Mutations in a nanobody designed against an acyltransferase

The target was acyl-ACP--UDP-N-acetylglucosamine O-acyltransferase from Lachnospiraceae, possibly just one domain of it.

Target sequence: MKEYEVIQEITNACGGSNVPQTTITEMELEDIEAYVKSKHPKDFDRAVREEMEDGGVKYTLALGAVTYKYVFNEI

Starting nanobody, numbered sequentially along the chain: EVQLVESGGGVVQPGGSLRLSCVASRISVSTSIMAWYRQTPGNQRDWLATINTRGFTDYADSVKGRFTVSRDNAKNTVYLQMNSLRPEDTALYYCRDLVRDYWGQGTLVTVSS

Structure prediction before any mutation:
Amino acid sequence: MKEYEVIQEITNACGGSNVPQTTITEMELEDIEAYVKSKHPKDFDRAVREEMEDGGVKYTLALGAVTYKYVFNEI
Amino acid sequence: EVQLVESGGGVVQPGGSLRLSCVASRISVSTSIMAWYRQTPGNQRDWLATINTRGFTDYADSVKGRFTVSRDNAKNTVYLQMNSLRPEDTALYYCRDLVRDYWGQGTLVTVSS
Repeated sequence: MKEYEVIQEITNACGGSNVPQTTITEMELEDIEAYVKSKHPKDFDRAVREEMEDGGVKYTLALGAVTYKYVFNEI
Repeated sequence: EVQLVESGGGVVQPGGSLRLSCVASRISVSTSIMAWYRQTPGNQRDWLATINTRGFTDYADSVKGRFTVSRDNAKNTVYLQMNSLRPEDTALYYCRDLVRDYWGQGTLVTVSS
């Protein structure tokens, strides 16, 4: 178990909006990939994982008009 | 810096076809999620189509069956083939890298008699 700052951004372009809804939480996780897969069990294989220069990990998932982004920063 | 350059816009009659290109630099289109949007004056950008790293595609209902997104990894280019164009397809068309949130400058498509 490690403690993470988890930033979730959801952008729904249906109707032309590009303003993200952003949620920031702190949580203990053993496996950040499993967390993202639990949110998107049918579509996780479409996700793009990126290691950021600051050491954070980002997952991007696009499902139709909706884009999900998850940034994990270890605390 | 990442740069996306769209081209191929122009004036076409209803029922016509155009192919748009989006040439990327400093990123590989093969390792990103690439998308097309369009915008009319006074409105926000509307999502049209997406192609992911594995080649899976998604389309907005308004263009499904008429538009096809594809890519050429060797040319680092994403395409939008637009068939059966209608006057309501008149818009500024943008390419976007969804992973890094970069936009191109847009290419204008006008569908008019």

All structures and binding effects described here are model predictions, not experimental findings.

The first mutant combined T50S and R54T in CDR2, and its predicted binding improved on the starting design. The binder's Thr50 had grazed target Ala62 and Gly64, whereas the smaller serine grazed only Gly64. Thr54 gave up the arginine's packing and salt bridge with target Asp45. These losses did not explain the gain, but both mutations were kept.

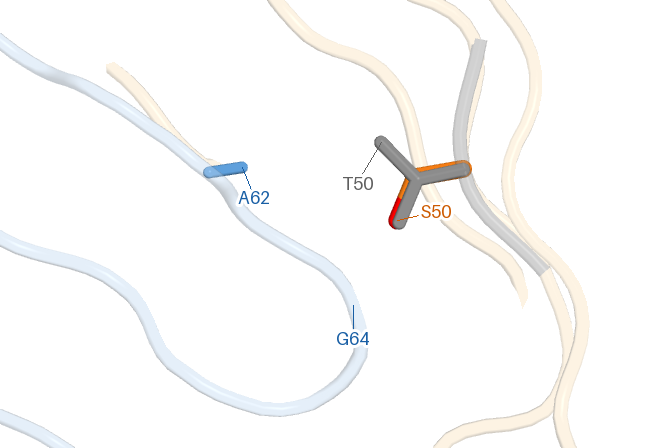
T50S near target Ala62 and Gly64, with the old side chain gray, the new one orange and target residues blue. Dashes in these pictures mark polar contacts in a single prediction; the description keeps to bonds found in a majority of the models.

In terms of predicted binding, T53L in CDR2 with L98S in CDR3 was a large step backward from the best design so far. Leu53 packed against target Val48, and Ser98 kept the backbone hydrogen bond to target Lys69. Elsewhere, however, the binder's Ile33 lost its packing on target Thr60, and its Asp58 on target Gly64. The pair may have shifted how the nanobody sat, and it was dropped.

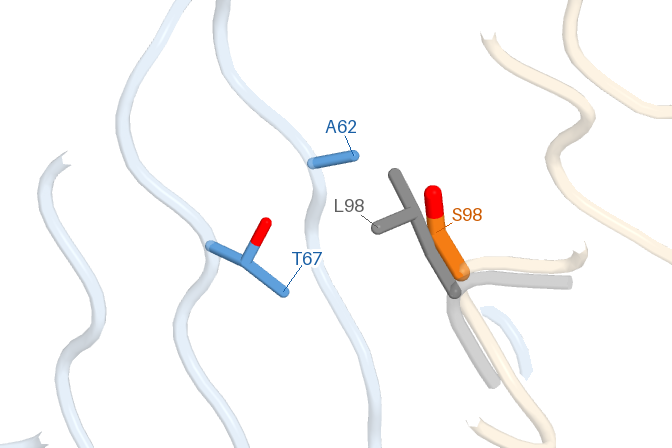
L98S with target Ala62 and Thr67.

The CDR2 mutations N52S, T54R, F56Y and T57I were predicted to make the binder superior to the best design so far. The restored Arg54 packed on target Asp45. Phe56 had rested on target Arg46, and tyrosine kept that contact while also packing on Asp45 and hydrogen bonding to it. Ser52 and Ile57 made no lasting contact. Fuller coverage of this charged helical patch may have helped, though no one mutation could be credited. All four were carried forward.

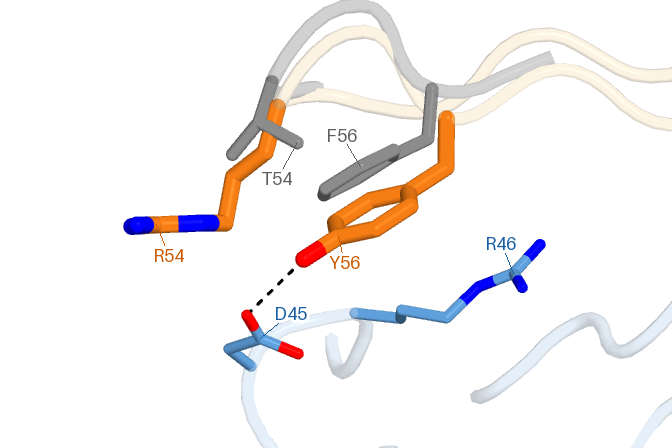
F56Y and T54R with target Asp45 and Arg46.

Taken together, T31L and I33M in CDR1, S50Y in CDR2 and D101W in CDR3 appeared to strongly disfavor predicted binding. The mutant could not be placed reliably, so its contacts were unknown. The binder's Ile33 had packed on target Val48, Thr60 and Ala62, and its Asp101 had formed a salt bridge with target Lys69. Tryptophan could not supply that charge, and the larger side chains may have crowded the interface. None was kept.

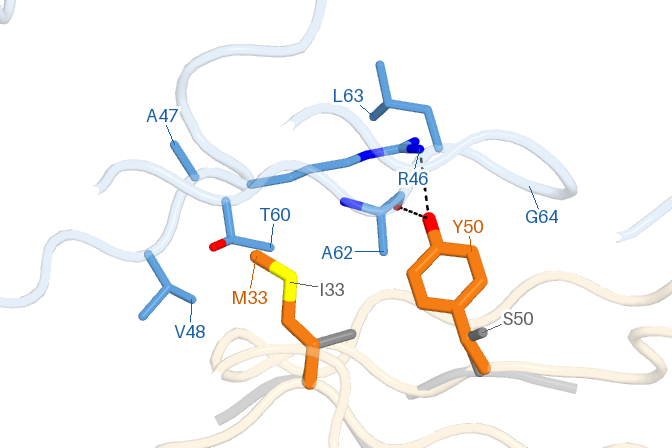
I33M and S50Y with target Arg46, Val48, Thr60, Ala62 and Gly64.

Here D58M in CDR2 and R100K in CDR3 sharply lowered predicted binding. Lys100 preserved the arginine's salt bridge with target Glu50. Met58 packed on target Leu63 and Gly64, but lacked the aspartate's salt bridge with Arg46 and its hydrogen bond to the Gly64 backbone. The binder's Tyr56 and Val99 also lost contacts. Trading a polar anchor for hydrophobic packing seemed the likelier cause, and the pair was discarded.

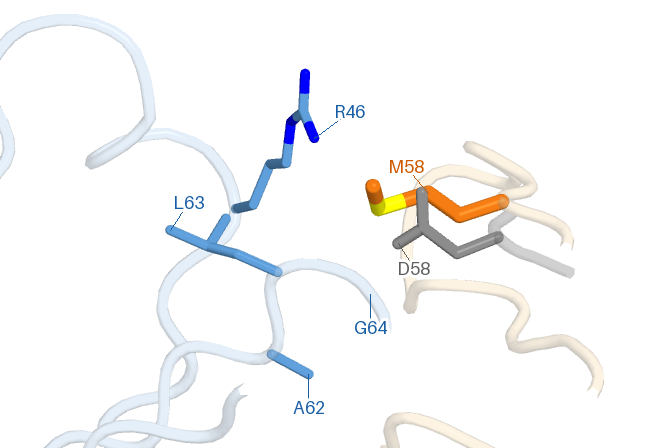
D58M with target Arg46, Ala62, Leu63 and Gly64.

For I33T with D101Q, predicted binding was much weaker than in the best design so far. No dependable binding arrangement emerged. Threonine offered less hydrophobic surface to target Val48, Thr60 and Ala62, and neutral glutamine could not form a salt bridge with target Lys69. Either change could have been responsible, and neither was retained.

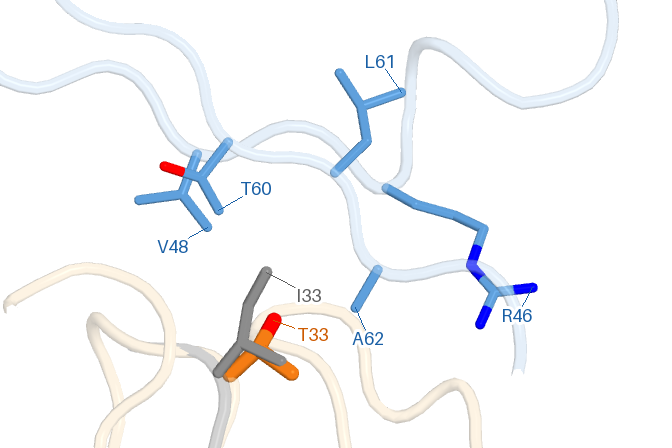
I33T, laid onto the earlier design's pose, with target Val48, Thr60 and Ala62.

In predicted binding, V99R in CDR3 was a major setback. The binder's Val99 had packed on target Val48 and Thr60 while its backbone hydrogen bonded to target Lys58. With arginine there, the position of the whole nanobody became uncertain. A long, charged side chain probably suited this compact, largely nonpolar site poorly, and valine stayed.

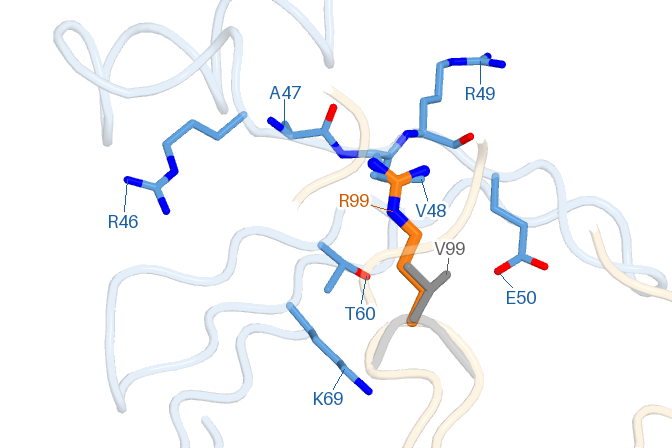
V99R, laid onto the earlier design's pose, with target Val48, Glu50, Thr60 and Lys69.

Y56W was expected to leave the binder on par with the best design so far. Tryptophan still packed on target Arg46, although it lost both of the tyrosine's contacts with target Asp45, and the binder's Arg54 stopped packing there too. An aromatic face against Arg46 seemed to matter more than the hydrogen bond. Tyrosine remained.

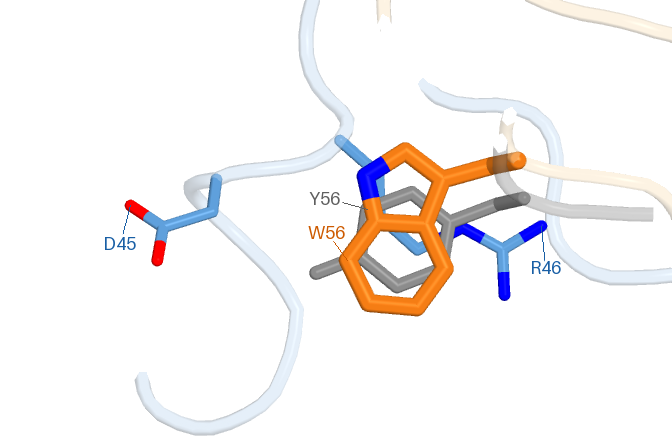
Y56W with target Asp45 and Arg46.

Taken on its own, V99S appeared to disfavor predicted binding. Serine kept the backbone hydrogen bond to target Lys58 but no longer packed on Val48 or Thr60. The binder's Thr53 gained packing on Val48, while its Arg96 came close to the similarly charged target Lys69. The loss suggested that the valine side chain mattered in its own right, so it was retained.

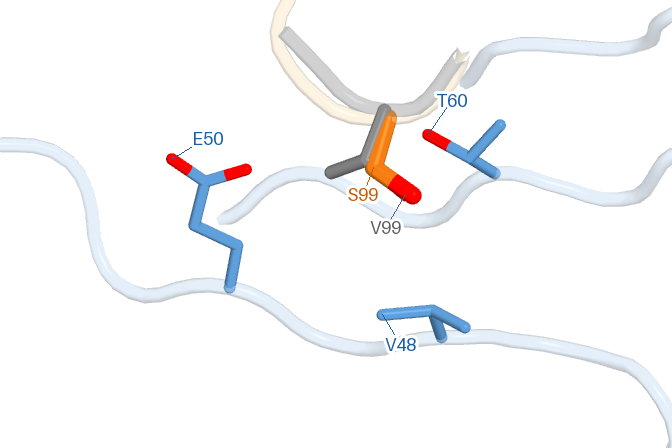
V99S with target Val48, Glu50 and Thr60.

Here T31D with V99N lowered predicted binding. Asp31 only brushed target Val48, as threonine had. Asn99 kept the valine's packing partners and backbone hydrogen bond, and the binder's Thr53 gained packing on Val48. The contacts alone did not account for the decline, though placing more polar groups beside a hydrophobic residue may have been costly. Both mutations were dropped.

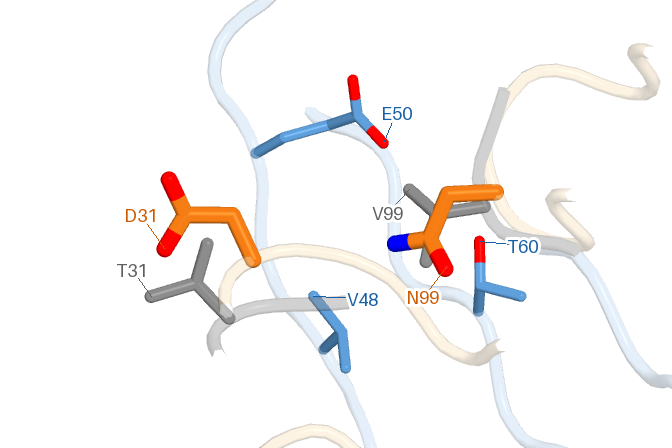
V99N and T31D with target Val48, Glu50 and Thr60.

With T53P in CDR2, predicted binding improved relative to the best design so far. Threonine had made only glancing contact with target Val48, whereas proline packed against it. Leucine had also reached Val48, in a mutant that fared badly but carried L98S as well. Proline's compact nonpolar ring may have fitted without disturbing its neighbors, and may have stiffened the loop. It was carried forward.

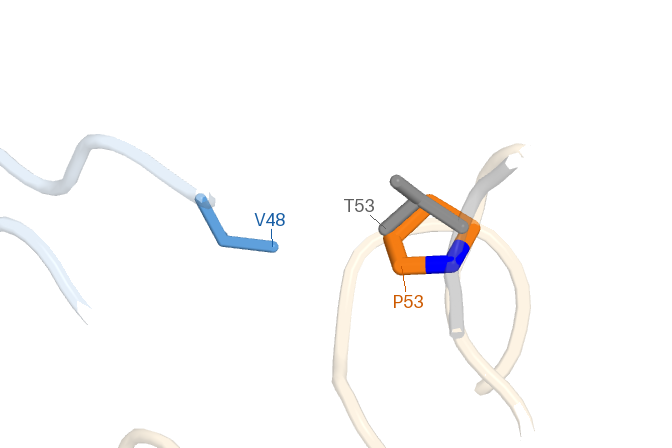
T53P with target Val48.

In terms of predicted binding, Y56H with R100Y was a step backward. His56 stayed against target Arg46 but lost contact with Asp45, and Tyr100 replaced the salt bridge to target Glu50 with packing alone. The binder's Ile33 gained a contact with target Leu61. Since tryptophan at 56 had given up Asp45 at no clear cost, the missing salt bridge was the likelier cause. Neither mutation was kept.

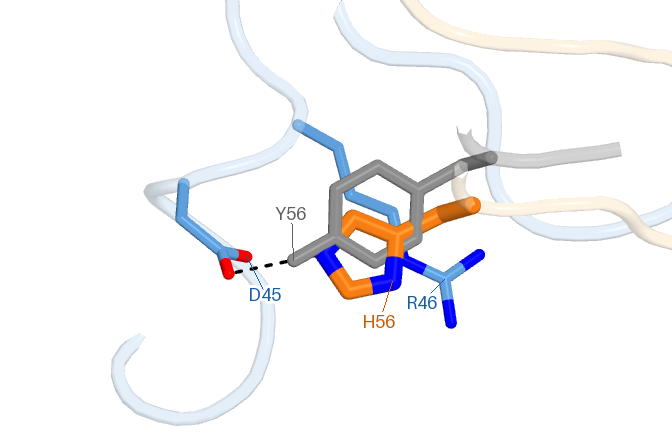
Y56H with target Asp45 and Arg46.

I33G, R54S, Y56F and D101L were predicted to make the binder far inferior to the best design so far. The mutant had no well-defined position on the target. Glycine removed the side chain that had packed on target Val48, Thr60 and Ala62, while serine and leucine removed the charges that paired with target Asp45 and Lys69. These effects could not be separated, and the set was rejected.

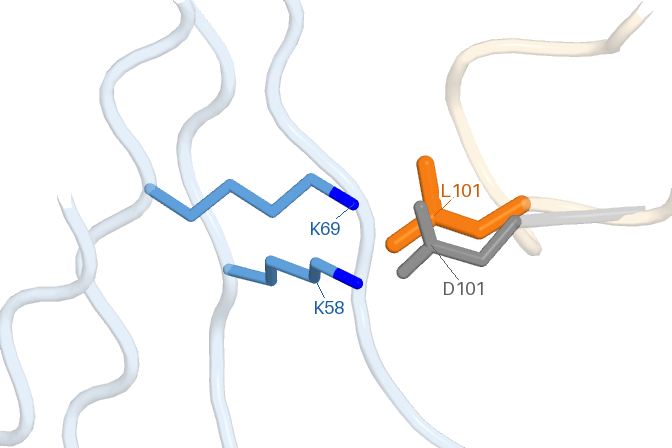
D101L, laid onto the earlier design's pose, with target Lys58 and Lys69.

Taken on its own, Y56F appeared neutral for predicted binding. Phenylalanine packed on target Asp45 and Arg46 without the tyrosine's hydrogen bond, and the binder's Arg54 lost its packing on Asp45. As with tryptophan, the ring seemed sufficient and the hydroxyl dispensable. With nothing gained, tyrosine stayed.

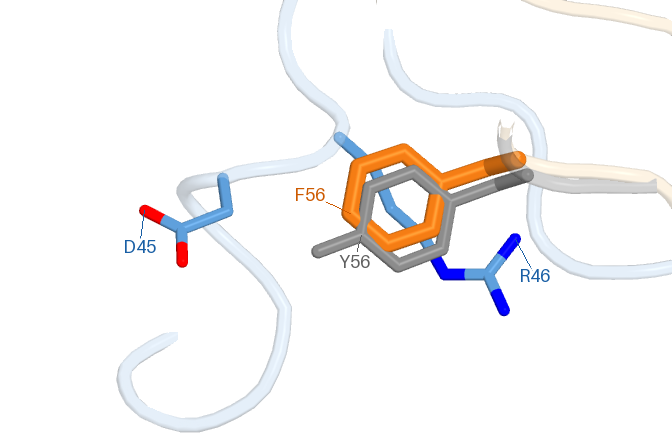
Y56F with target Asp45 and Arg46.

Here I33Y, S50T, R54H and D58P greatly lowered predicted binding, and the new contacts could not be read with confidence. Tyrosine may have been too bulky for the patch that Ile33 had occupied. Histidine and proline also replaced the binder's salt bridge partners for target Asp45 and Arg46. All four mutations were discarded.

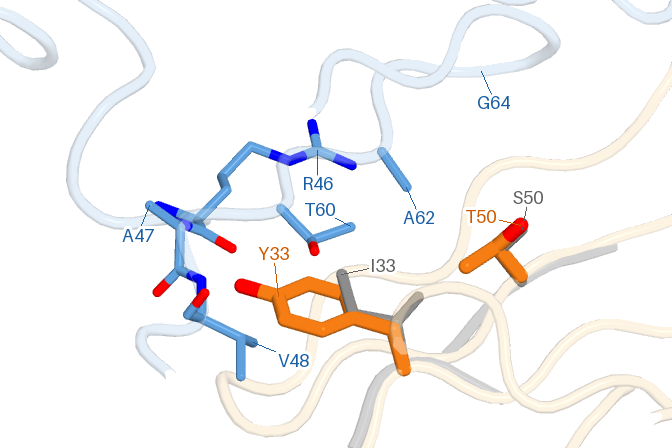
I33Y and S50T, laid onto the earlier design's pose, with target Arg46, Val48, Thr60, Ala62 and Gly64.

For Y56R, predicted binding weakened relative to the best design so far. The arginine formed salt bridges with target Asp43 and Asp45, but it also packed on target Arg46, bringing two positive charges together. That repulsion, along with the loss of the aromatic ring, probably outweighed the new pairings. The mutation was not kept.

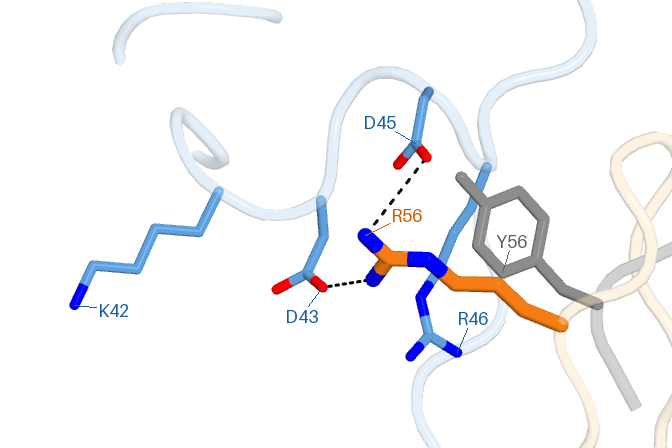
Y56R with target Lys42, Asp43, Asp45 and Arg46.

In predicted binding, I33V, Y56D, V99P and R100P together fell far behind the best design so far. No reliable complex emerged. Valine shortened the side chain facing target Val48, Thr60 and Ala62, and aspartate put a negative charge near target Asp45. The prolines, which lack a backbone NH, may have distorted CDR3 where it bonded to the target, and one removed the partner of target Glu50. The set was dropped.

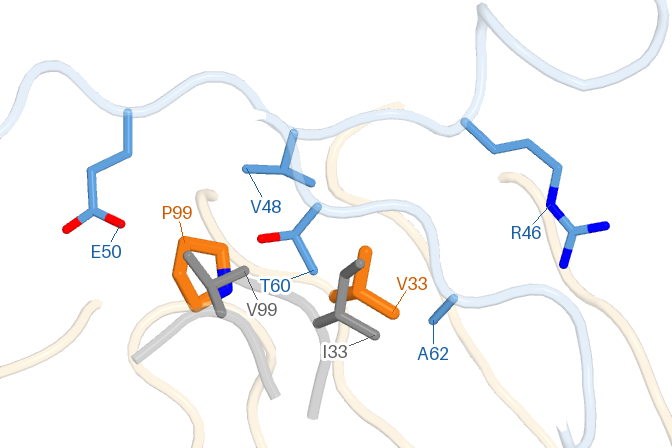
V99P and I33V with target Val48, Glu50, Thr60 and Ala62.

V99I with R100Q was expected to make the binder inferior to the best design so far. Ile99 kept the valine's contacts and added a backbone hydrogen bond to target Lys69, but Gln100 only skimmed target Glu50. The binder's Arg54 also traded its packing on target Asp45 for a hydrogen bond to that residue's backbone. As with R100Y, the lost salt bridge was a plausible cause, though it was not isolated. Neither mutation was adopted.

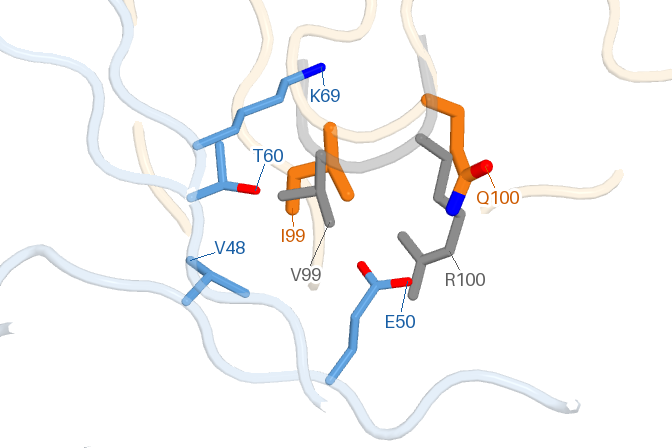
V99I and R100Q with target Val48, Glu50, Thr60 and Lys69.

The best design overall carried T50S, N52S, T53P, F56Y and T57I, with position 54 back at its original arginine. It was predicted to bind far better than the starting nanobody, with moderate confidence in the modelled interface.

Final sequence: EVQLVESGGGVVQPGGSLRLSCVASRISVSTSIMAWYRQTPGNQRDWLASISPRGYIDYADSVKGRFTVSRDNAKNTVYLQMNSLRPEDTALYYCRDLVRDYWGQGTLVTVSS

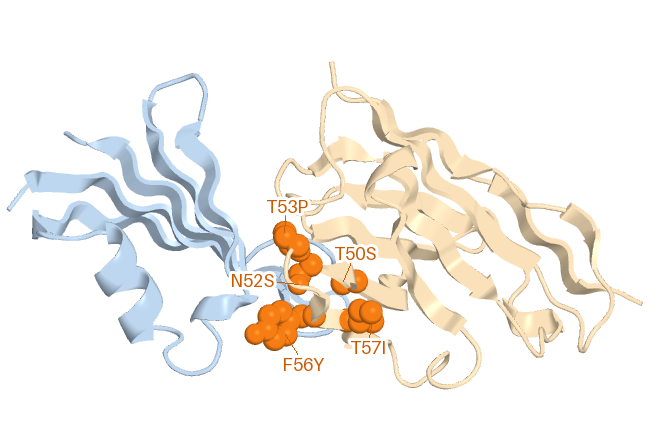
The final complex, with the target pale blue, the binder pale orange and side chains that differ from the start as orange spheres.

The predictions favored compact hydrophobic side chains over the target's Val48, Thr60 and Ala62, supplied by the binder's Ile33, Pro53 and Val99. At 99, both serine and arginine were unfavorable on their own. Every replacement of Ile33 fared badly, though always alongside other mutations. The framework residue Trp47, never varied, covered target Gly64 and Ala65, and the backbone of binder residues 98 and 99 hydrogen bonded to target Lys69 and Lys58.

Around this center, the predictions favored complementary charges: binder Asp58 for target Arg46, a positive residue at 100 for Glu50, and Asp101 for Lys69, each inferred from combined mutations. The binder's Arg54 paired with target Asp45 but seemed less essential. Position 56 called for an aromatic ring against target Arg46, with tyrosine, phenylalanine and tryptophan about equally suitable. The changes to avoid were a positive charge at 56, polar or charged side chains at 99, and neutral replacements for the charges at 58, 100 and 101.